The surface covered by the binder combined a helical stretch of the target with neighboring strands and a short loop, presenting a mixture of nonpolar side chains, glycines and polar groups. It belonged to EthD, a bacterial protein associated with ethyl tert-butyl ether degradation. The binder was a 90-residue helical minibinder that met this surface with its second and third helices.

Target sequence: MPMTLQVLYPTEGGTSFDYAYYTGKHMEIVTEHMSAHFDSVLVTRGLAGGPDTPPGFHAVATFTFADQAALDACLAAAGPAVGDIPNFYSGQPQMLIGEQIG

Starting binder sequence: SLSEAEKKALLAEFRETSYRRLSEGFYARFREAGGDVDDPEQVAALEKSIQAVADNIMVLMTFYVQNANDKLTADQIRKIHLAMVDGIFN

Predicted structure:
Amino acid sequence: MPMTLQVLYPTEGGTSFDYAYYTGKHMEIVTEHMSAHFDSVLVTRGLAGGPDTPPGFHAVATFTFADQAALDACLAAAGPAVGDIPNFYSGQPQMLIGEQIG
Amino acid sequence: SLSEAEKKALLAEFRETSYRRLSEGFYARFREAGGDVDDPEQVAALEKSIQAVADNIMVLMTFYVQNANDKLTADQIRKIHLAMVDGIFN
């Protein structure tokens, strides 16, 4: 059963986000340590969050996995990526573990 | 499957272990890089980094303990936690 991990970086609290570091060095770390375990990753920059509001998130990453075992192995290997987050984001990310339903 | 009391105990264990192992690893790297443990600004920045990473680990582990299906044992979850924490320094 396909699984997902989403990592969301809220703008709430006036947090800062270094997009160049994120798309460069951070994604190199993600690729090096985690790419053996996920099927794909899609990273999007937040552009809008409502009709009159700035986006609620600087960025959202969505990782996909073939099954629970792949997700588990990826999380076990995720330490270097998790430890790197303070180098580009000043807040606390939100995370969602899911299963594919569509 | 884990009871609510077992989930709470496991998360408390992970929070304590994360902070302790992260502190050990971050201070070791700090000293190796020539950091000054007697400089309060350097130590405050280091402690802030330790706390931020510990909090991020606990976001993931909280989801894992509370939302994992019934297929994982507490020991399997512990192994994932330790691999994640120790991987930061390897």
């Amino acid at each position: 059963m396909p699984m997902t991990l989403q990592v969301l970086y809220p703008t709430e609290g006036g947090t800062s986000f270094d997009y160049a570091y994120y798309t460069g060095k951070h994604m190199e770390i993600v690729t090096e340590h985690m790419s053996a375990h996920f099927d794909s990753v899609l990273v999007t920059r937040g552009l809008a969050g409502g009709p009159d509001t700035p986006p609620g998130f600087h960025a959202v990453a969505t990782f996909t996995f073939a099954d629970q075992a792949a997700l588990d192995a990826c999380l076990a290997a995720a330490g270097p990526a998790v430890g790197d987050i303070p180098n580009f984001y000043s807040g606390q990310p939100q995370m969602l573990i899911g299963e594919q339903i569509g | 499957s884990l009871s609510e009391a077992e989930k709470k105990a496991l998360l408390a264990e992970f929070r304590e272990t994360s902070y302790r192992r992260l502190s050990e690893g971050f201070y070791a790297r700090f000293r190796e890089a020539g950091g000054d443990v007697d400089d309060p600004e350097q130590v405050a920045a280091l402690e802030k980094s330790i706390q931020a990473v510990a909090d991020n680990i606990m976001v993931l582990m909280t989801f894992y303990v509370q939302n994992a299906n019934d297929k994982l044992t507490a020991d399997q979850i512990r192994k994932i936690h330790l691999a994640m924490v120790d991987g930061i320094f390897n």

All structures described here were computed, and the binding effects estimated from them have not been tested in the laboratory. Each candidate was made from the best design so far, initially the starting binder, and compared with it.

The first candidate carried N56F/I80N/I88W. On the binder's second helix, N56 had rested against target P93; on the third, I80 had touched target D72 and L75, and I88 had covered target G79. The result was a predicted loss. F56 reached target I85, P93, Q94 and M95, N80 hydrogen-bonded to the target backbone at L75 and G79, and W88 lay against target I85, P86 and P93. The binder also shifted, pulling its V53 off target G83 and P86. The larger rings may have been accommodated at the expense of the original fit, though no single replacement could be blamed.

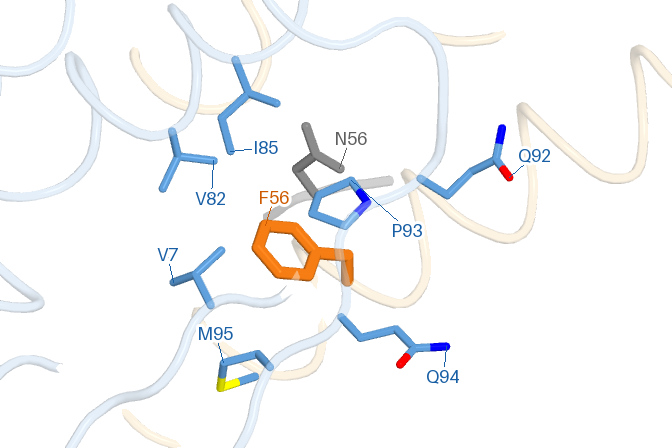
Binder N56F is shown near target I85, P93, Q94 and M95, with the old side chain gray, the new one orange and target residues blue. In every panel, a dashed line is a polar contact in that particular model; the text goes by what most predictions agree on, which may be fewer bonds.

Next came V53I/N69D/I88L. Binder V53 had sat against target G83 and P86, N69 had grazed target Q68, and I88 had met target G79. Predicted affinity stayed about the same. I53 kept the same partners, D69 made no lasting contact, and L88 extended to target G83. The two conservative nonpolar replacements probably preserved the fit along the target helix.

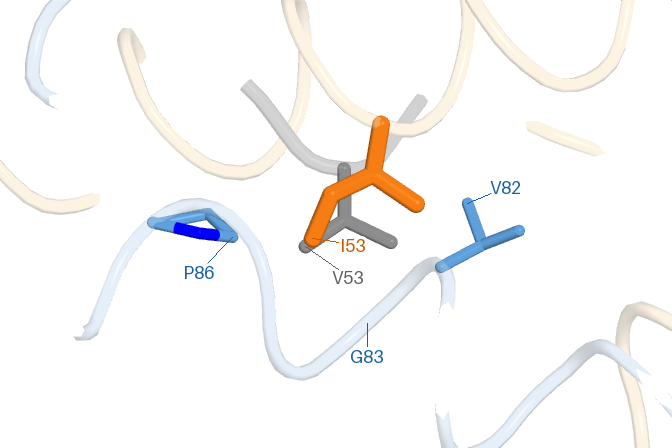
Binder V53I is shown beside target V82, G83 and P86.

In I57Y/L60Y/G87V, the main contact altered was that of binder L60 with target L75 and M95; I57 and G87 had only brushed target V82 and P80, respectively. The modelled interface deteriorated severely. No reliable bound arrangement emerged, so there were no new contacts to interpret. Crowding was plausible, since all three residues grew.

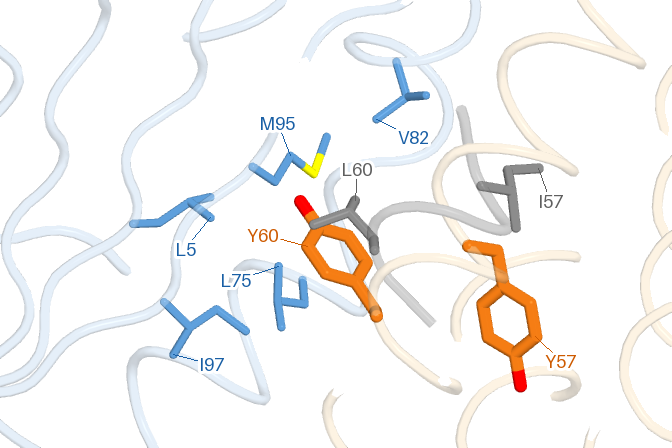
Binder L60Y and I57Y appear with target L5, L75, V82, M95 and I97.

Another candidate combined Y64H/N69Y/I80L. Binder Y64 had hydrogen-bonded to target D72 while leaning on L75 and I97, N69 had skimmed target Q68, and I80 had contacted target D72 and L75. Together the replacements were expected to reduce affinity. H64 kept the hydrogen bond but lost target I97, Y69 added a bond to target D72, and L80 moved to target A76. The extra polar contact apparently did not make up for the altered nonpolar packing.

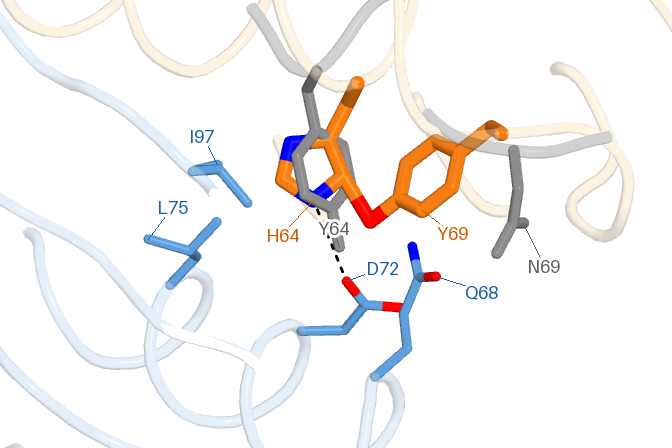
Binder Y64H and N69Y are drawn with target Q68, D72, L75 and I97.

A83S added a hydroxyl to a third-helix alanine that had touched target A76. There was no appreciable predicted change. The serine kept that contact and hydrogen-bonded to the backbone of A76. Such a bond may only repay the cost of taking a hydroxyl out of water.

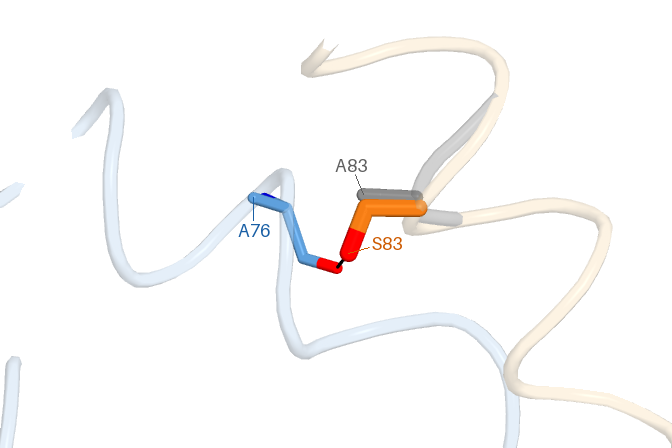
Binder A83S is shown opposite target A76.

L60D put an acidic side chain where the binder's leucine had lain against target L75 and M95. A large predicted loss followed, and the binder could no longer be placed with confidence. This replacement stood alone, which suggested that the nonpolar patch could not compensate for stripping water from a charged group.

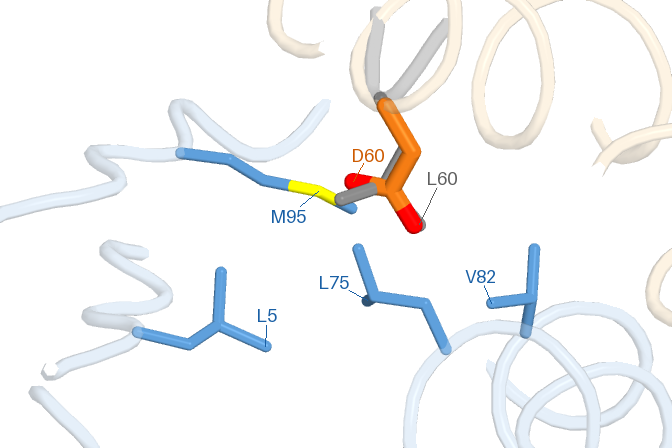
Binder L60D, overlaid on the earlier design's pose, appears with target L5, L75, V82 and M95.

With A83L, the binder alanine facing target A76 became a larger nonpolar residue. The modelled interface held steady. Leucine still touched only A76, and binder I80 picked up that residue too, as it had with A83S. Position 83 seemed to have room to spare but little more surface to engage.

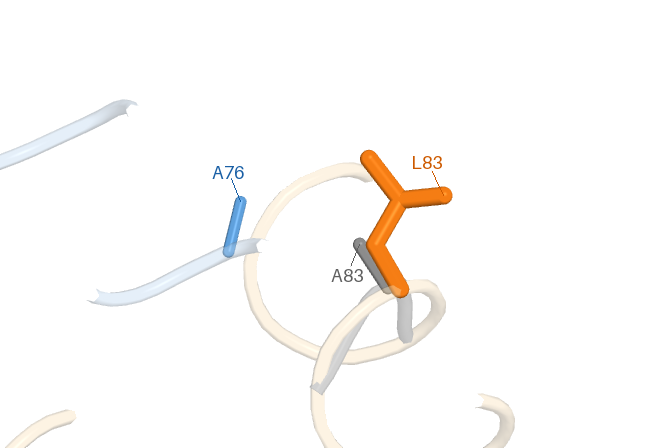
Binder A83L is drawn next to target A76.

I80F introduced an aromatic ring where the binder's isoleucine had met target D72 and L75. This was expected to reduce affinity. F80 touched target D72 and A76 but no longer L75. The asparagine and leucine tried here in combinations had also given up packing against L75, so the shape of isoleucine probably mattered as well as its nonpolar character.

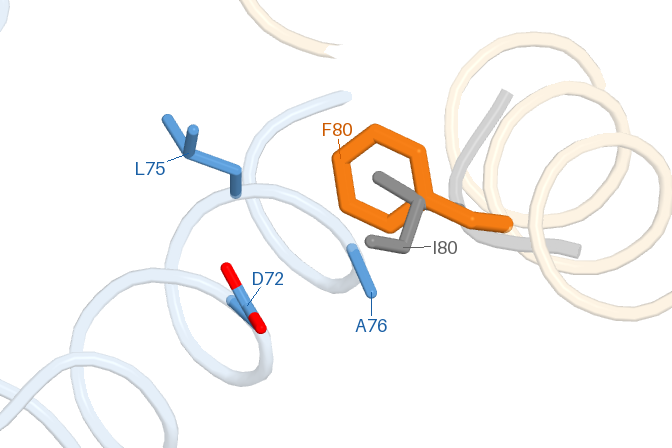
Binder I80F is shown with target D72, L75 and A76.

The candidate N69H/L72F/M84Q changed binder M84, which had rested on target L75, along with N69 and the loop residue L72, which had lightly touched target Q68 and D72, respectively. The predicted loss was large, with no trustworthy complex to inspect. A polar amide facing target L75 was a possible cause, although its effect could not be separated from the others.

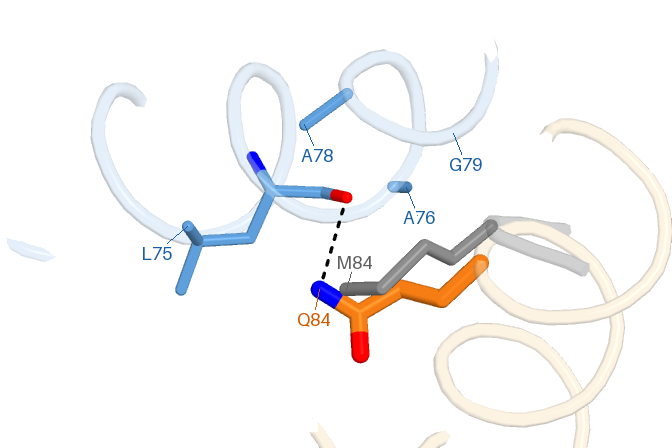
Binder M84Q appears beside target L75, A76, A78 and G79.

M84K replaced only the methionine lying against target L75. The modelled interface deteriorated sharply, leaving the binder's placement uncertain. Lysine is long and flexible like methionine, but its charged tip was probably a poor match for this nonpolar site.

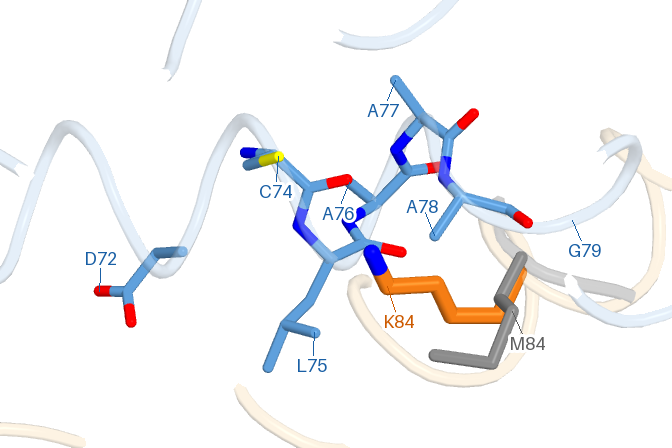
Binder M84K, overlaid on the earlier design's pose, is shown near target D72, L75, A76 and G79.

L60F exchanged the binder leucine touching target L75 and M95 for phenylalanine. It produced a large predicted gain and was carried forward in the best design so far. The ring retained both partners and reached L5 on a target strand. Elsewhere, binder N56 and K71 gained hydrogen bonds to target Q92 and Q68, respectively. Phenylalanine likely filled the nonpolar space more completely. The earlier tyrosine candidate may have suffered from its hydroxyl or from the accompanying replacements.

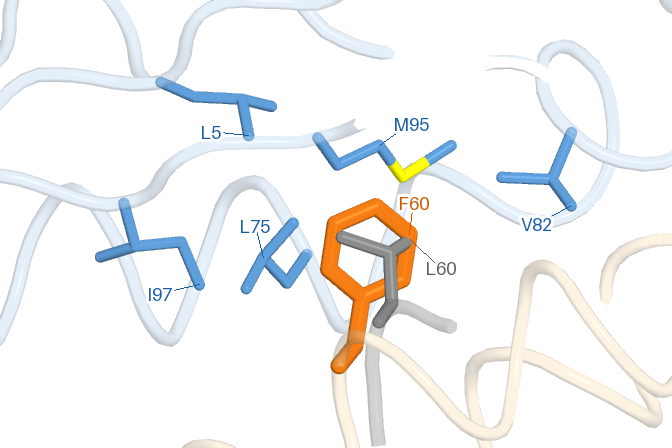
Binder L60F is drawn among target L5, L75, V82, M95 and I97.

I88V shortened a third-helix side chain that by then covered target G79 and G83. The modelled interface improved, and V88 joined F60 in the best design so far. Valine touched the same two glycines, so the contacts did not explain the difference. Glycines leave a helix backbone exposed, and a compact side chain may have sat more comfortably there.

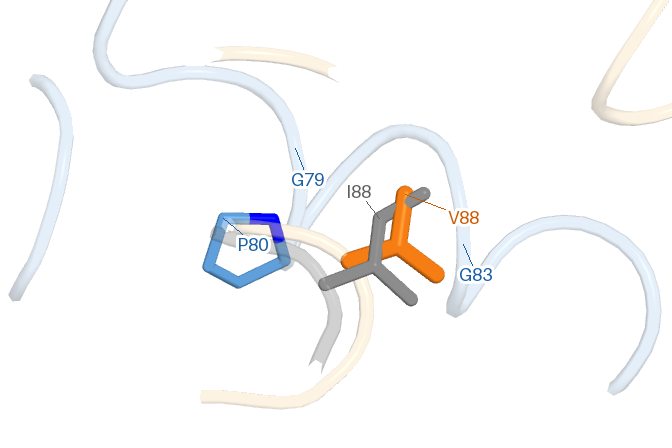
Binder I88V is shown against target G79, P80 and G83.

A52Y/F60V/M84S followed. Binder A52 had grazed target Q92, F60 had contacted target L5, L75, M95 and I97, and M84 had also met target L75. The combination was expected to reduce affinity greatly, and it gave no dependable binding geometry. Shrinking two side chains around L75 probably left the center underfilled, though a contribution from Y52 could not be excluded.

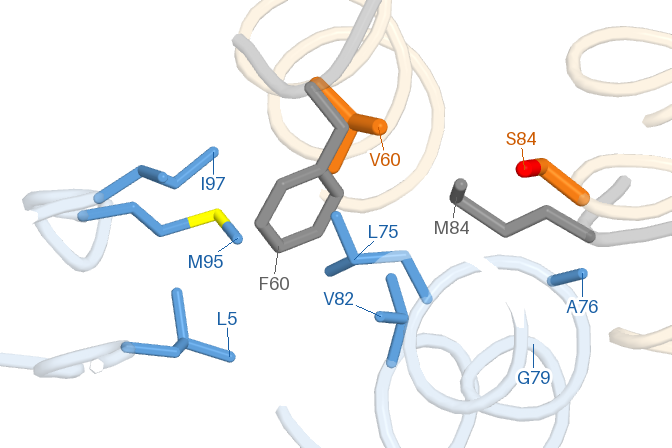
Binder F60V and M84S appear with target L5, L75, A76, M95 and I97.

Y64N substituted a short amide for the binder tyrosine that had lain against target D72 and L75 and hydrogen-bonded to D72. The outcome was a large predicted loss. N64 scarcely reached either residue, and binder N56 lost its bond to target Q92. Hydrogen-bonding ability was apparently of little use without the reach and packing surface of tyrosine.

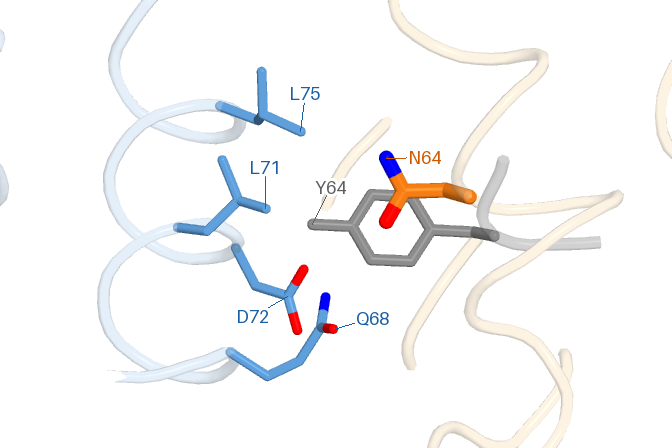
Binder Y64N is drawn near target Q68, L71, D72 and L75.

S49R/F63A/N67Y altered three sites along the second helix. Binder S49 had touched target P86, F63 had rested on target L71 and I97, and N67 had lacked a consistent partner. A predicted gain brought all three into the best design so far. R49 hydrogen-bonded to target N87 and the backbone of G83, A63 met target M95, and Y67 lay against target M3, Q68 and I97, with a hydrogen bond to Q68. Binder F60 traded target L5 for V7 and V82. Removing one ring may have made room for the other a helical turn away, but no replacement could be credited individually.

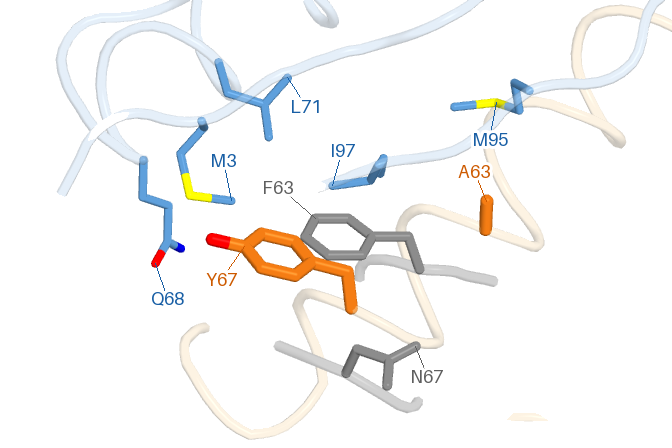
Binder F63A and N67Y are shown with target M3, Q68, L71, M95 and I97.

F14L/T17I/F26M changed residues of the binder's first helix, none of which had steadily contacted the target. Predicted affinity was essentially unchanged. The new side chains made no lasting contact either, which probably explained the indifference.

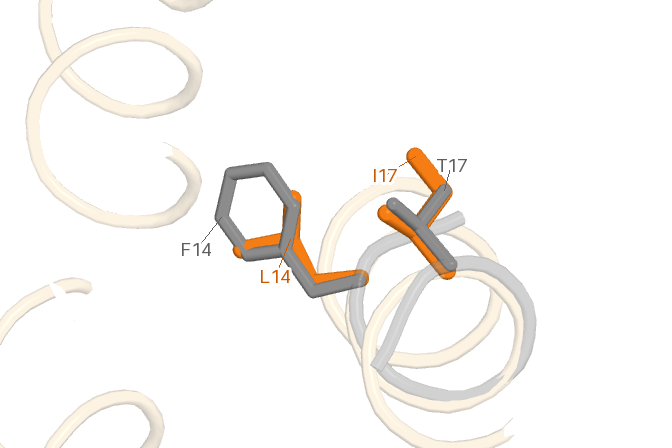
Binder F14L and T17I are shown with no target residue near enough to draw.

M84W placed a bulky indole where the binder's methionine had touched target L75. The modelled interface deteriorated greatly. Tryptophan nevertheless contacted target L75, A76, A78 and V82 and hydrogen-bonded to the backbone of L75. Meanwhile, binder A63 lost target M95, and Y64 lost its packing against target D72 and I97. The ring may have wedged the surfaces out of register, gaining local contacts at a cost elsewhere.

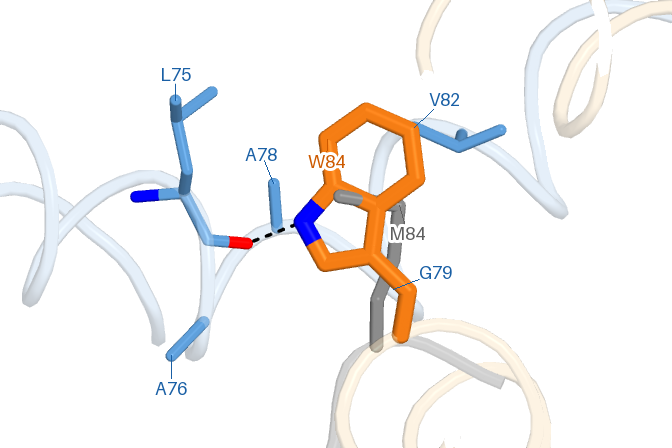
Binder M84W appears among target L75, A76, A78, G79 and V82.

V59I lengthened a second-helix side chain that had leaned on target Q92. Neither a gain nor a loss was evident in the prediction. Isoleucine kept Q92 and added target P93 and M95, contacts that were perhaps too superficial to matter.

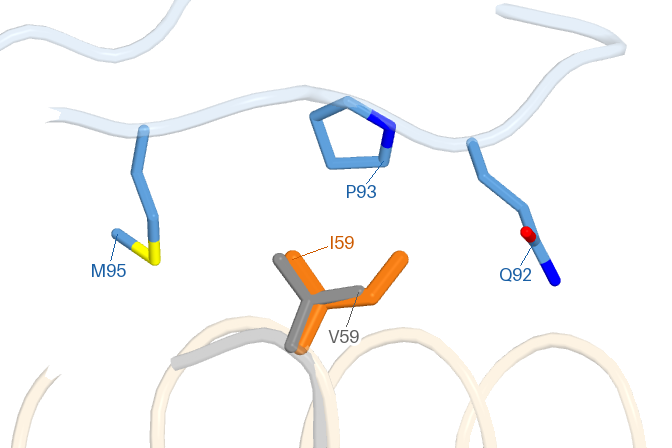
Binder V59I is drawn beside target Q92, P93 and M95.

N56Q extended the binder amide that had rested on target P93. Affinity was expected to remain about the same. Glutamine reached target I85 and P86 and hydrogen-bonded to the backbone of G91, while binder V53, Y64 and V88 lost contact with target P86, I97 and G83, respectively. The new and lost interactions may have roughly cancelled.

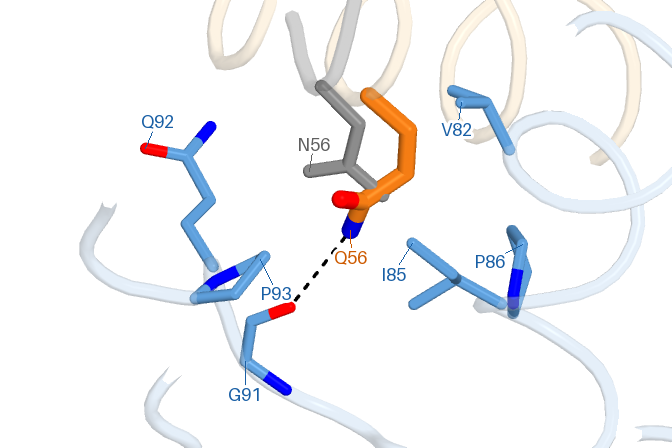
Binder N56Q is shown near target I85, P86, G91 and P93.

The best design overall carried S49R/L60F/F63A/N67Y/I88V. It showed a large predicted gain over the starting binder, and its interface was modelled with confidence.

Final binder sequence: SLSEAEKKALLAEFRETSYRRLSEGFYARFREAGGDVDDPEQVAALEKRIQAVADNIMVFMTAYVQYANDKLTADQIRKIHLAMVDGVFN

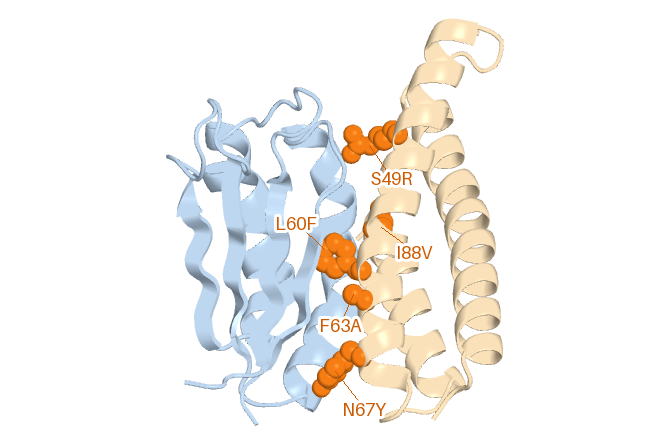
The whole final complex is shown with the target pale blue, the binder pale orange and the side chains that differ from the start as orange spheres.

Taken together, the predictions favored a closely fitted nonpolar center, carried by binder positions 60, 64, 80 and 84. Position 60 did best with phenylalanine, which finally lay against target V7, V82 and M95. Around target L75, the preferred residues were a flexible methionine at 84, a branched isoleucine at 80, and a tyrosine at 64 that could also hydrogen-bond to target D72.

Farther out, the predictions favored a compact valine at binder position 88 over the target's helical glycines. They also favored R49, A63 and Y67 as a set, with hydrogen bonds to target G83 and N87 at one end of the site and Q68 at the other. Binder positions 53, 56, 59 and 83 and the first helix tolerated modest replacements without clear benefit. The changes to avoid, according to the models, were charge at 60 or 84, aromatic bulk at 80 or 84, and a short polar side chain at 64.